Q: The target is a peptidoglycan-recognition protein from Chalcidoidea: MNYLSWKRKICKQAQFKEDEKISFIRRSEWGATKQRDDVNPLKIKPPTHVIIHHSATDTCTTRAVCQAKIRAFQKYHMNDKKWKDIGYNFIIGEDGNIYEGRGWGKNGAHTIDYNNRSIGICIIGTYQNRIPNIVAIKAIKNLISYGVTTGNISNNYILIGHRQADSTSCPGEKLYQFIQTLPHWMNDLNKI

The starting antibody Fv, numbered sequentially along each chain, is: VH: QVQLQQSGAELVRAGSSVKMSCKASGYNITVIIFNWVKQRPGQGLEWIGYIDARRLITSYNEKFKGKTTLTVDRSSSTAYMQLRSLTSEDAAVYFCARYLSDNDFGSFYFMDSWGQGTTLTVSS VL: DIQMTQTTSSLSASLGDRVTISCRASQDIGNNLNWYQQKPDGTVKLLIYYANRLQSGVPSRFSGSGSGTDYSLTISNLEHEDIATYFCQQGSLNSSTFGGGTKLEIK

Structure prediction before any mutation:
């Protein structure tokens, strides 16, 4: 067995293990529009930050409704903001699904000064007065764990809410309070 | 949860200038947009302008251009408003407030935290 | 500039009443409307943002409604602590305007 064959076998084993724990709704499955131009790869690999957003819209608890909302977000980002694609790397609905946005290894358009070093995760809904339901919370944790295990997120990543990096209430007060209870959350960005 | 503490009441002579402060605590000042609002006695609220403490960008209501200057001192977590050439029309309560959006890209804004107000009296 | 009009400047109601305060924009503002409460001591707080979203910590007896140019704040089951002046505001970043306010008194 040569080195390349051995290395491919190890990568397949890791990927198989990770695929068993998480599934993505791919861009073609939710009806993504083709990105306008190639999205730049991340400058910092693996990314050092995970940034939690909410959409500040009504929530969705079925795949059909979630997919329709994600198509609307993409349309807004591409047509109104003139961006290359939907701004988030991943989107999570209260249907418990993880939707592929820009995906791994790509610059986002979600947080000024952090787009080239972070993974942006948007939870569909408004989380000022409540946290996401249990299936969405599990999806957040599973996505981050999957990203770390696969080397798509730094082992020493910093978890923050959008409000820590810009003048916004995003990801909503209750969701923000919740992410402060998660591992790797940091209060002060200037200490790094 | 940001708290905004404004400087105390001012009694200032007509024709002079005054500089009042708004100190932020419980939050990183570099992610705050400080909005300023005027309220004359017995009257409503009037938007003066804002300063983005991160980008050091200001925007003024046209009515207050030339009257006001907005600044921040990041090291002390404090925003300032200076009013010049004071007249009786400037006698009012002045509020600072944190101006936020609730979507990722700033399509709408609201003031979720307000200072207690600074009362300005102008003497002749 | 977008004008915000609160035609009722003063309103009296009894404890336990349901009160509605109206606000009209001079043009469609796309639900970009906020409601603030100013207590008699002068303190101001946010009640409702984006027409109908309740701010954290605000009692559920407060609600917002409307669209386009016409908006309302409703207070159900009026309490003594609701004695205040209520302001609407359109929340543009670079051109914010307030309504004239509606002073609520309890009989």
């Amino acid at each position: 067995m040569n080195y390349l064959s051995w290395k491919r076998k190890i990568c397949k084993q890791a990927q198989f293990k990770e695929d068993e724990k998480i599934s993505f709704i791919r861009r073609s499955e939710w009806g993504a529009t083709k990105q306008r131009d190639d999205v730049n790869p991340l400058k910092i690999k693996p990314p050092t930050h995970v940034i939690i957003h909410h959409s500040a819209t009504d929530t969705c608890t079925t795949r059909a409704v979630c997919q329709a909302k994600i198509r609307a977000f993409q349309k807004y980002h591409m047509n109104d903001k003139k961006w290359k694609d939907i701004g988030y790397n991943f989107i999570i609905g209260e249907d418990g699904n993880i939707y592929e946005g820009r995906g791994w290894g790509k610059n986002g358009a979600h947080t000024i000064d952090y787009n080239n070093r972070s993974i942006g995760i948007c939870i569909i809904g408004t989380y000022q007065n409540r946290i996401p339901n249990i299936v969405a919370i599990k999806a957040i944790k599973n996505l981050i764990s999957y990203g770390v295990t696969t080397g798509n997120i730094s082992n020493n990543y910093i978890l923050i809410g959008h409000r820590q990096a810009d003048s916004t209430s995003c990801p909503g007060e209750k969701l923000y309070q919740f992410i402060q209870t998660l591992p790797h959350w940091m209060n002060d960005l200037n200490k790094i | 949860q940001v708290q905004l503490q404004q400087s105390g009441a001012e009694l200032v002579r007509a024709g002079s200038s005054v500089k009042m402060s708004c100190k932020a605590s419980g939050y990183n000042i570099t992610v705050i947009i400080f909005n300023w609002v005027k309220q004359r006695p017995g009257q409503g609220l009037e938007w003066i302008g804002y300063i983005d403490a991160r980008r050091l960008i200001t925007s003024y209501n046209e009515k207050f251009k030339g009257k006001t200057t907005l600044t921040v001192d990041r090291s002390s977590s404090t925003a300032y408003m200076q009013l010049r050439s004071l007249t009786s029309e400037d006698a009012a309560v002045y509020f600072c407030a944190r101006y936020l959006s609730d979507n990722d890209f700033g399509s709408f804004y609201f003031m979720d935290s307000w200072g207690q107000g600074t009362t300005l009296t102008v003497s002749s | 500039d977008i004008q915000m009009t609160q035609t009722t400047s003063s309103l009296s109601a009894s404890l336990g009443d349901r009160v509605t305060i109206s606000c009209r924009a001079s043009q469609d503002i796309g639900n970009n409307l906020n409601w603030y409460q100013q207590k008699p001591d002068g303190t101001v707080k946010l009640l409702i943002y984006y027409a109908n979203r309740l701010q954290s910590g605000v009692p559920s007896r407060f609600s917002g409604s409307g669209s386009g140019t016409d908006y309302s704040l409703t207070i159900s089951n009026l309490e003594h602590e609701d004695i205040a002046t209520y302001f609407c505001q359109q929340g543009s970043l670079n051109s914010s305007t307030f309504g004239g306010g509606t002073k609520l008194e309890i009989k």

A: All structures and binding effects here are computed predictions, not laboratory measurements.

Q: Is heavy-chain D104L an improvement over the start?

A: Yes, it is a predicted improvement and becomes the working design. This CDR-H3 aspartate hydrogen-bonds to target H53, Y88 and H162, whereas leucine nestles among H77, W83, Y88 and H110. That aromatic pocket probably suits a hydrophobic side chain better than a buried charge.

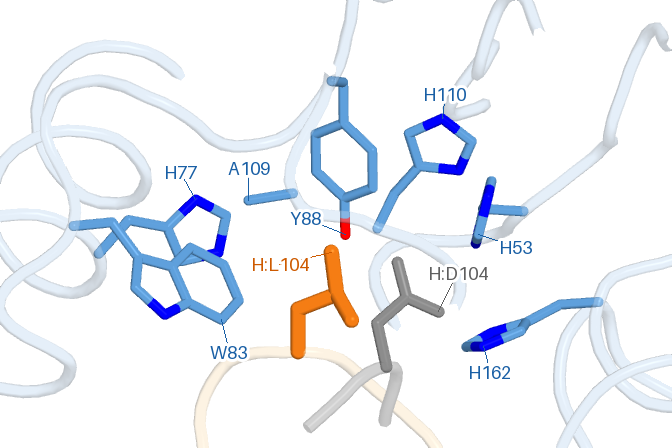
Heavy-chain D104L, old side chain gray and new orange, with target H53, H77, W83, Y88, H110 and H162 in blue. The close-ups each come from a single predicted structure, whose polar contacts are dashed; a bond that most other predictions lack is treated as absent in the text.

Q: Does light-chain N94P lose affinity?

A: Yes, predicted affinity falls, so N94 stays. Neither residue steadily contacts the target from this CDR-L3 position. Heavy-chain D102 loses its backbone hydrogen bond to target H54, so proline may act indirectly by reshaping the loops.

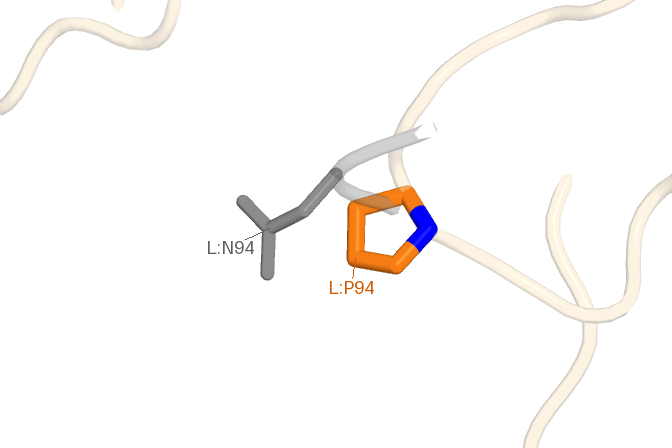
Light-chain N94P, with no target residue close enough to draw.

Q: Does heavy-chain S101N + light-chain R53S weaken binding?

A: Yes, modelled binding weakens, and neither swap is kept. Heavy-chain N101 retains backbone hydrogen bonds to target S167 through S169 and adds a side-chain bond to T168. In CDR-L2, serine loses arginine's bond to the target's A56 backbone, possibly the costlier change.

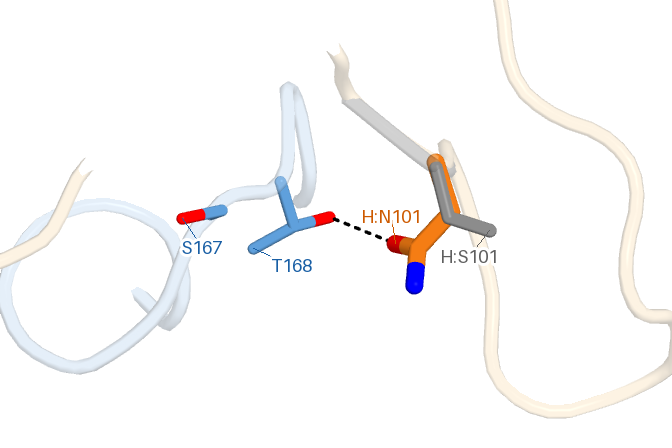
Heavy-chain S101N beside target S167 and T168.

Q: Would you expect heavy-chain R55Y + F105N to loosen the hold?

A: Yes, the predicted hold loosens sharply, so both are dropped. In CDR-H2, tyrosine still touches target I112 but forfeits arginine's salt bridge to D166. In CDR-H3, asparagine trades phenylalanine's broad packing for hydrogen bonds to target S55, H77 and Y88, still touching F73. Neither swap can be blamed alone.

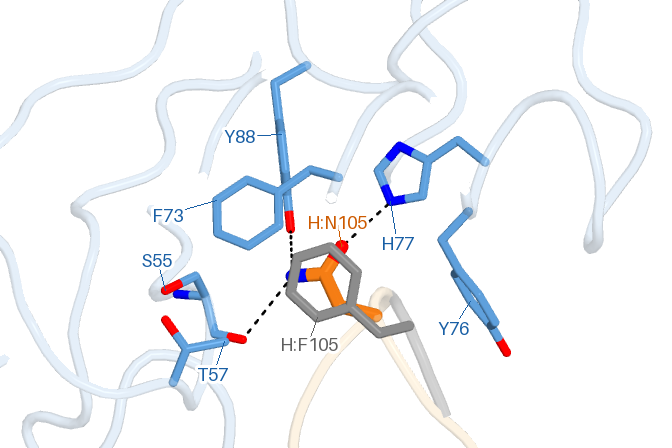
Heavy-chain F105N among target S55, T57, F73, Y76, H77 and Y88.

Q: My colleague thinks heavy-chain R55N binds more poorly than the working design. Is that true?

A: No, predicted binding is comparable, and R55 stays. Asparagine loses the contacts with target I112 and D166, but heavy-chain R54 picks up a salt bridge to that aspartate, which may compensate.

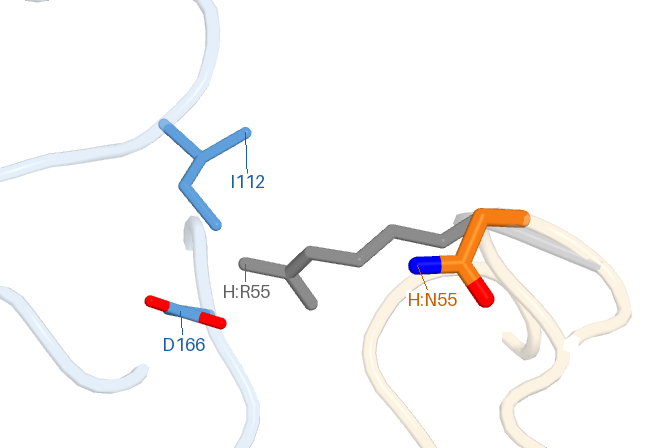
Heavy-chain R55N near target I112 and D166.

Q: Does heavy-chain F105W improve on the working design?

A: No, it is a predicted step backward and is discarded. Tryptophan still rests against target T57, F73 and Y76, but loses S55, H77 and the backbone hydrogen bond to Y76. The larger ring probably fits less snugly.

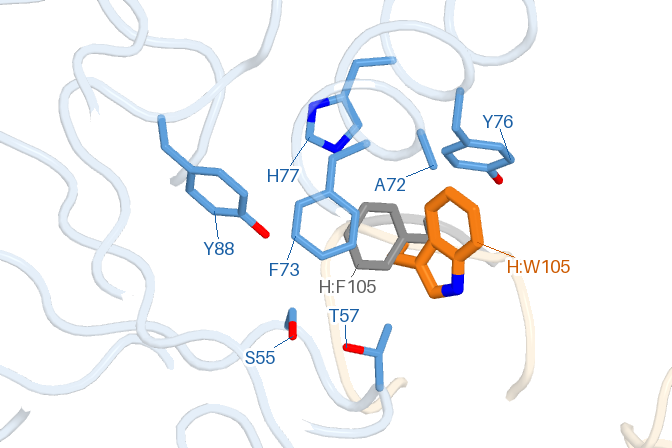
Heavy-chain F105W among target S55, T57, F73, Y76 and H77.

Q: Does heavy-chain N103S + F105N lose affinity?

A: No, it gains predicted affinity and becomes the working design. Serine preserves the hydrogen bond to the target's S55 backbone and lies against S55 as well as A56. Asparagine again replaces broad ring packing with bonds to target S55, H77 and Y88, while heavy-chain Y99, S101 and L104 gain hydrogen bonds. The pair may seat the loop better, which also casts suspicion on heavy-chain R55Y in the earlier pairing.

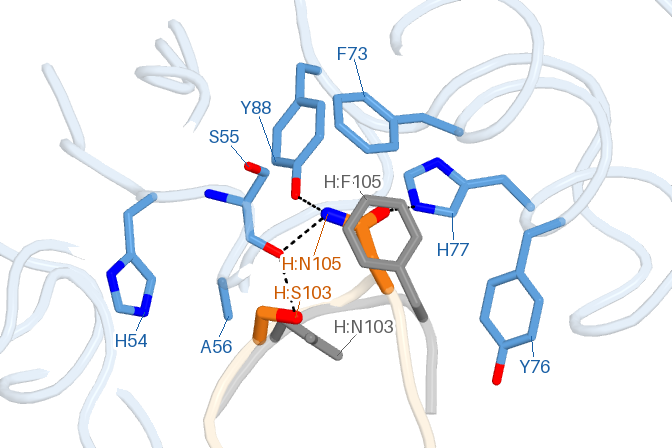
Heavy-chain N103S + F105N with target S55, A56, F73, H77 and Y88.

Q: Does heavy-chain L104P + N105H weaken binding?

A: Yes, computed binding is far weaker, so neither is kept. Proline only grazes the pocket leucine filled and cannot donate the backbone hydrogen bond to target H77. Histidine touches target F73 and H77 but lacks asparagine's side-chain bonds. Either loss could matter.

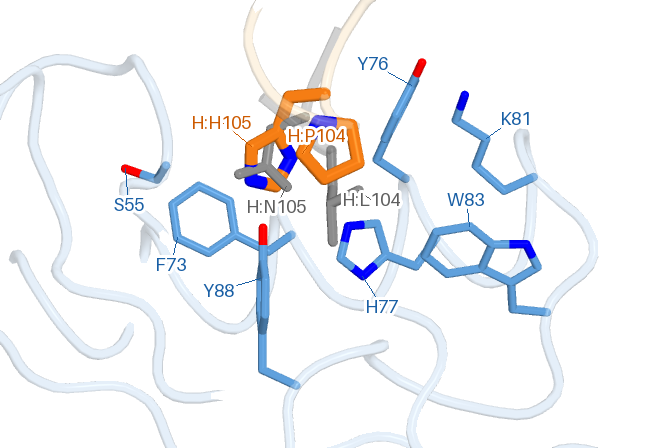
Heavy-chain L104P + N105H with target F73, Y76, H77, K81, W83 and Y88.

Q: Would you expect heavy-chain S101N alone to loosen the hold?

A: No, the predicted hold is about the same, and S101 stays. Both residues hydrogen-bond to target T168 and S169, largely through their backbone, though asparagine loses the bond to S167. This points to light-chain R53S as the earlier liability, although the loop has since changed.

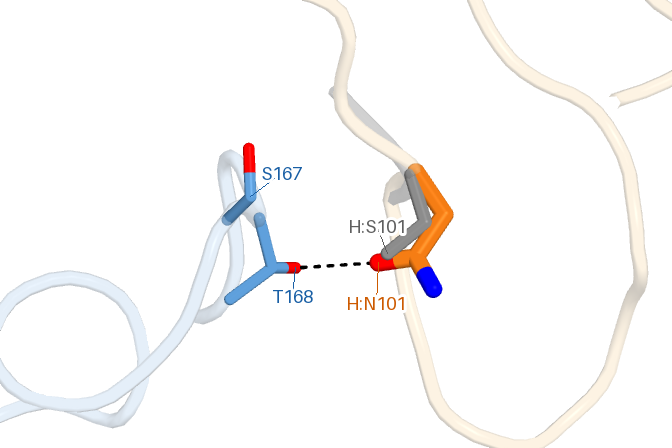
Heavy-chain S101N next to target S167 and T168.

Q: Is my colleague right that heavy-chain N105L binds more poorly?

A: No, modelled binding is comparable, and N105 remains. Leucine gives up asparagine's hydrogen bonds but fits against target S55, F73 and H77. Packing apparently can substitute for polar bonds at this size.

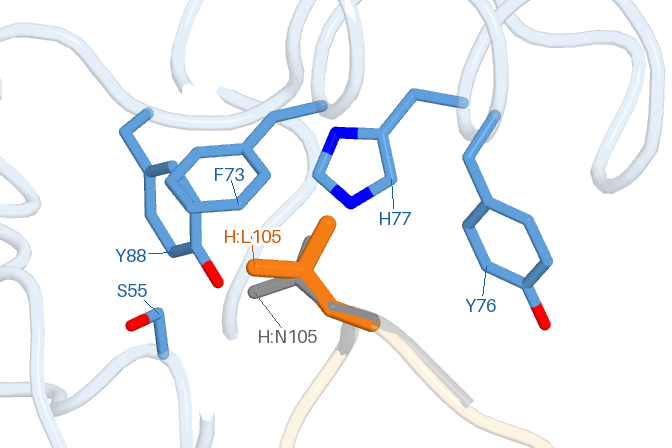
Heavy-chain N105L among target S55, F73, Y76, H77 and Y88.

Q: Is heavy-chain S107P an improvement?

A: Yes, predicted binding improves, and the swap joins the working design. Serine hydrogen-bonds to target Y76, which proline merely brushes, so contacts do not explain the gain. Proline may stiffen CDR-H3 in a favorable shape.

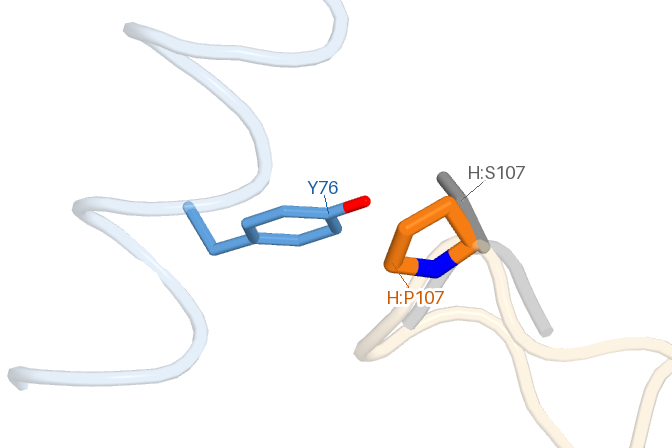
Heavy-chain S107P beside target Y76.

Q: Does heavy-chain N28D + L100F lose affinity?

A: Yes, predicted affinity drops steeply, and both are discarded. In CDR-H1, aspartate loses a faint contact with target L189. Phenylalanine lies along target S167 through S169 as leucine does, but heavy-chain I33 loses its backbone bond to target S167, and heavy-chain R55 its salt bridge. The ring may crowd this stretch, though the added charge could also contribute.

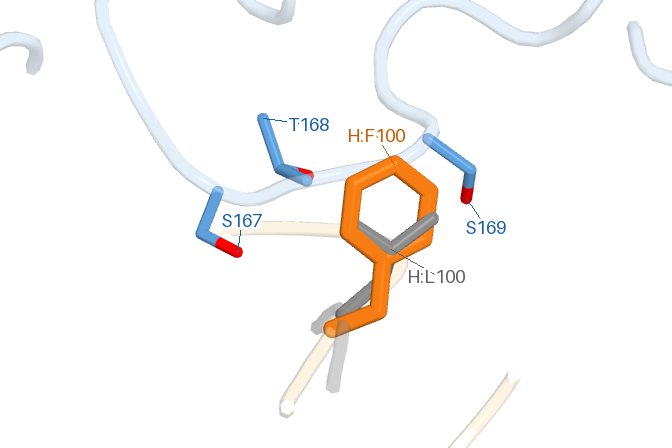
Heavy-chain L100F beside target S167, T168 and S169.

Q: Does light-chain Q55Y weaken binding?

A: No, predicted binding looks unaffected, and Q55 stays. Both side chains only skim target Q128, suggesting this CDR-L2 position is peripheral.

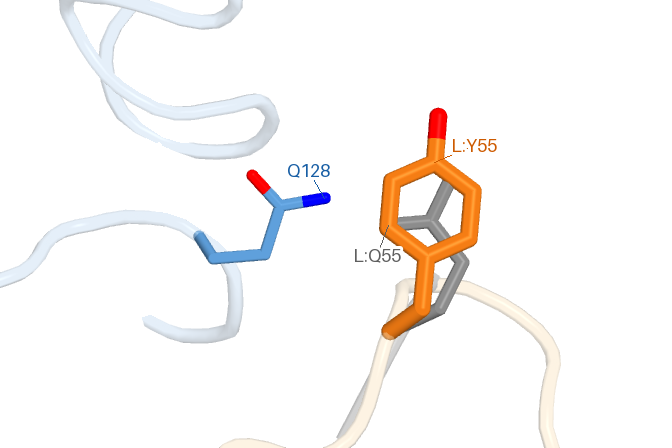
Light-chain Q55Y near target Q128.

Q: Would you expect heavy-chain N105A to loosen the hold?

A: Yes, the modelled hold loosens greatly, so N105 stays. Alanine still touches target F73 but loses the hydrogen bonds to S55, H77 and Y88. Unlike leucine, it seems too small to compensate by packing.

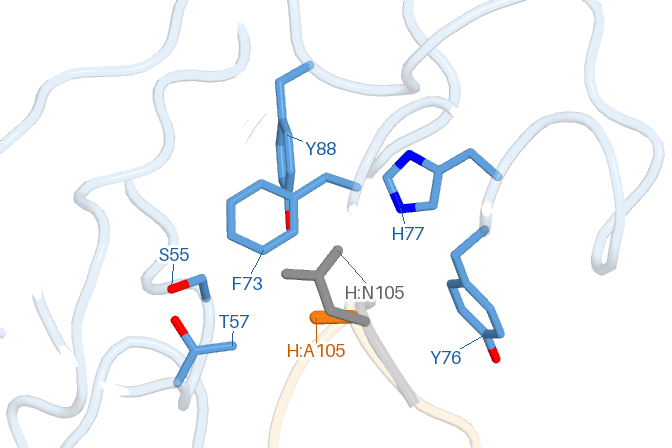
Heavy-chain N105A among target S55, T57, F73, Y76, H77 and Y88.

Q: Which design comes out best?

A: Heavy-chain N103S + D104L + F105N + S107P is predicted to bind far better than the start, with a confidently modelled interface: VH: QVQLQQSGAELVRAGSSVKMSCKASGYNITVIIFNWVKQRPGQGLEWIGYIDARRLITSYNEKFKGKTTLTVDRSSSTAYMQLRSLTSEDAAVYFCARYLSDSLNGPFYFMDSWGQGTTLTVSS VL: DIQMTQTTSSLSASLGDRVTISCRASQDIGNNLNWYQQKPDGTVKLLIYYANRLQSGVPSRFSGSGSGTDYSLTISNLEHEDIATYFCQQGSLNSSTFGGGTKLEIK

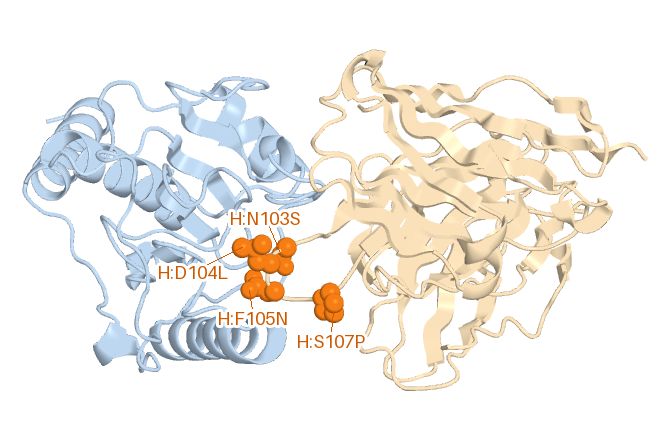
The final complex, target pale blue and binder pale orange, with changed side chains as orange spheres.

Q: What does this target want from a binder?

A: The predictions favor an interface carried by CDR-H3. Heavy-chain position 104 suits leucine, in the target's pocket of W83, Y88, H110 and H162. Heavy-chain 105 suits a medium side chain, either asparagine for hydrogen bonds or leucine for packing, alongside serine at 103. Proline helps at heavy-chain 107.

Heavy-chain V31, I33, L100 and S101 hold the target's S167 to S169 stretch through packing and backbone bonds. Heavy-chain R54 and R55 offer positive charge to target D113 and D166, though the latter arginine can give way to asparagine. Light-chain R53 looks worth keeping.

The predictions disfavor alanine or tryptophan at heavy-chain 105 and proline at light-chain 94. Heavy-chain R55Y, L104P + N105H and N28D + L100F are also suspect, though that evidence comes only from paired swaps.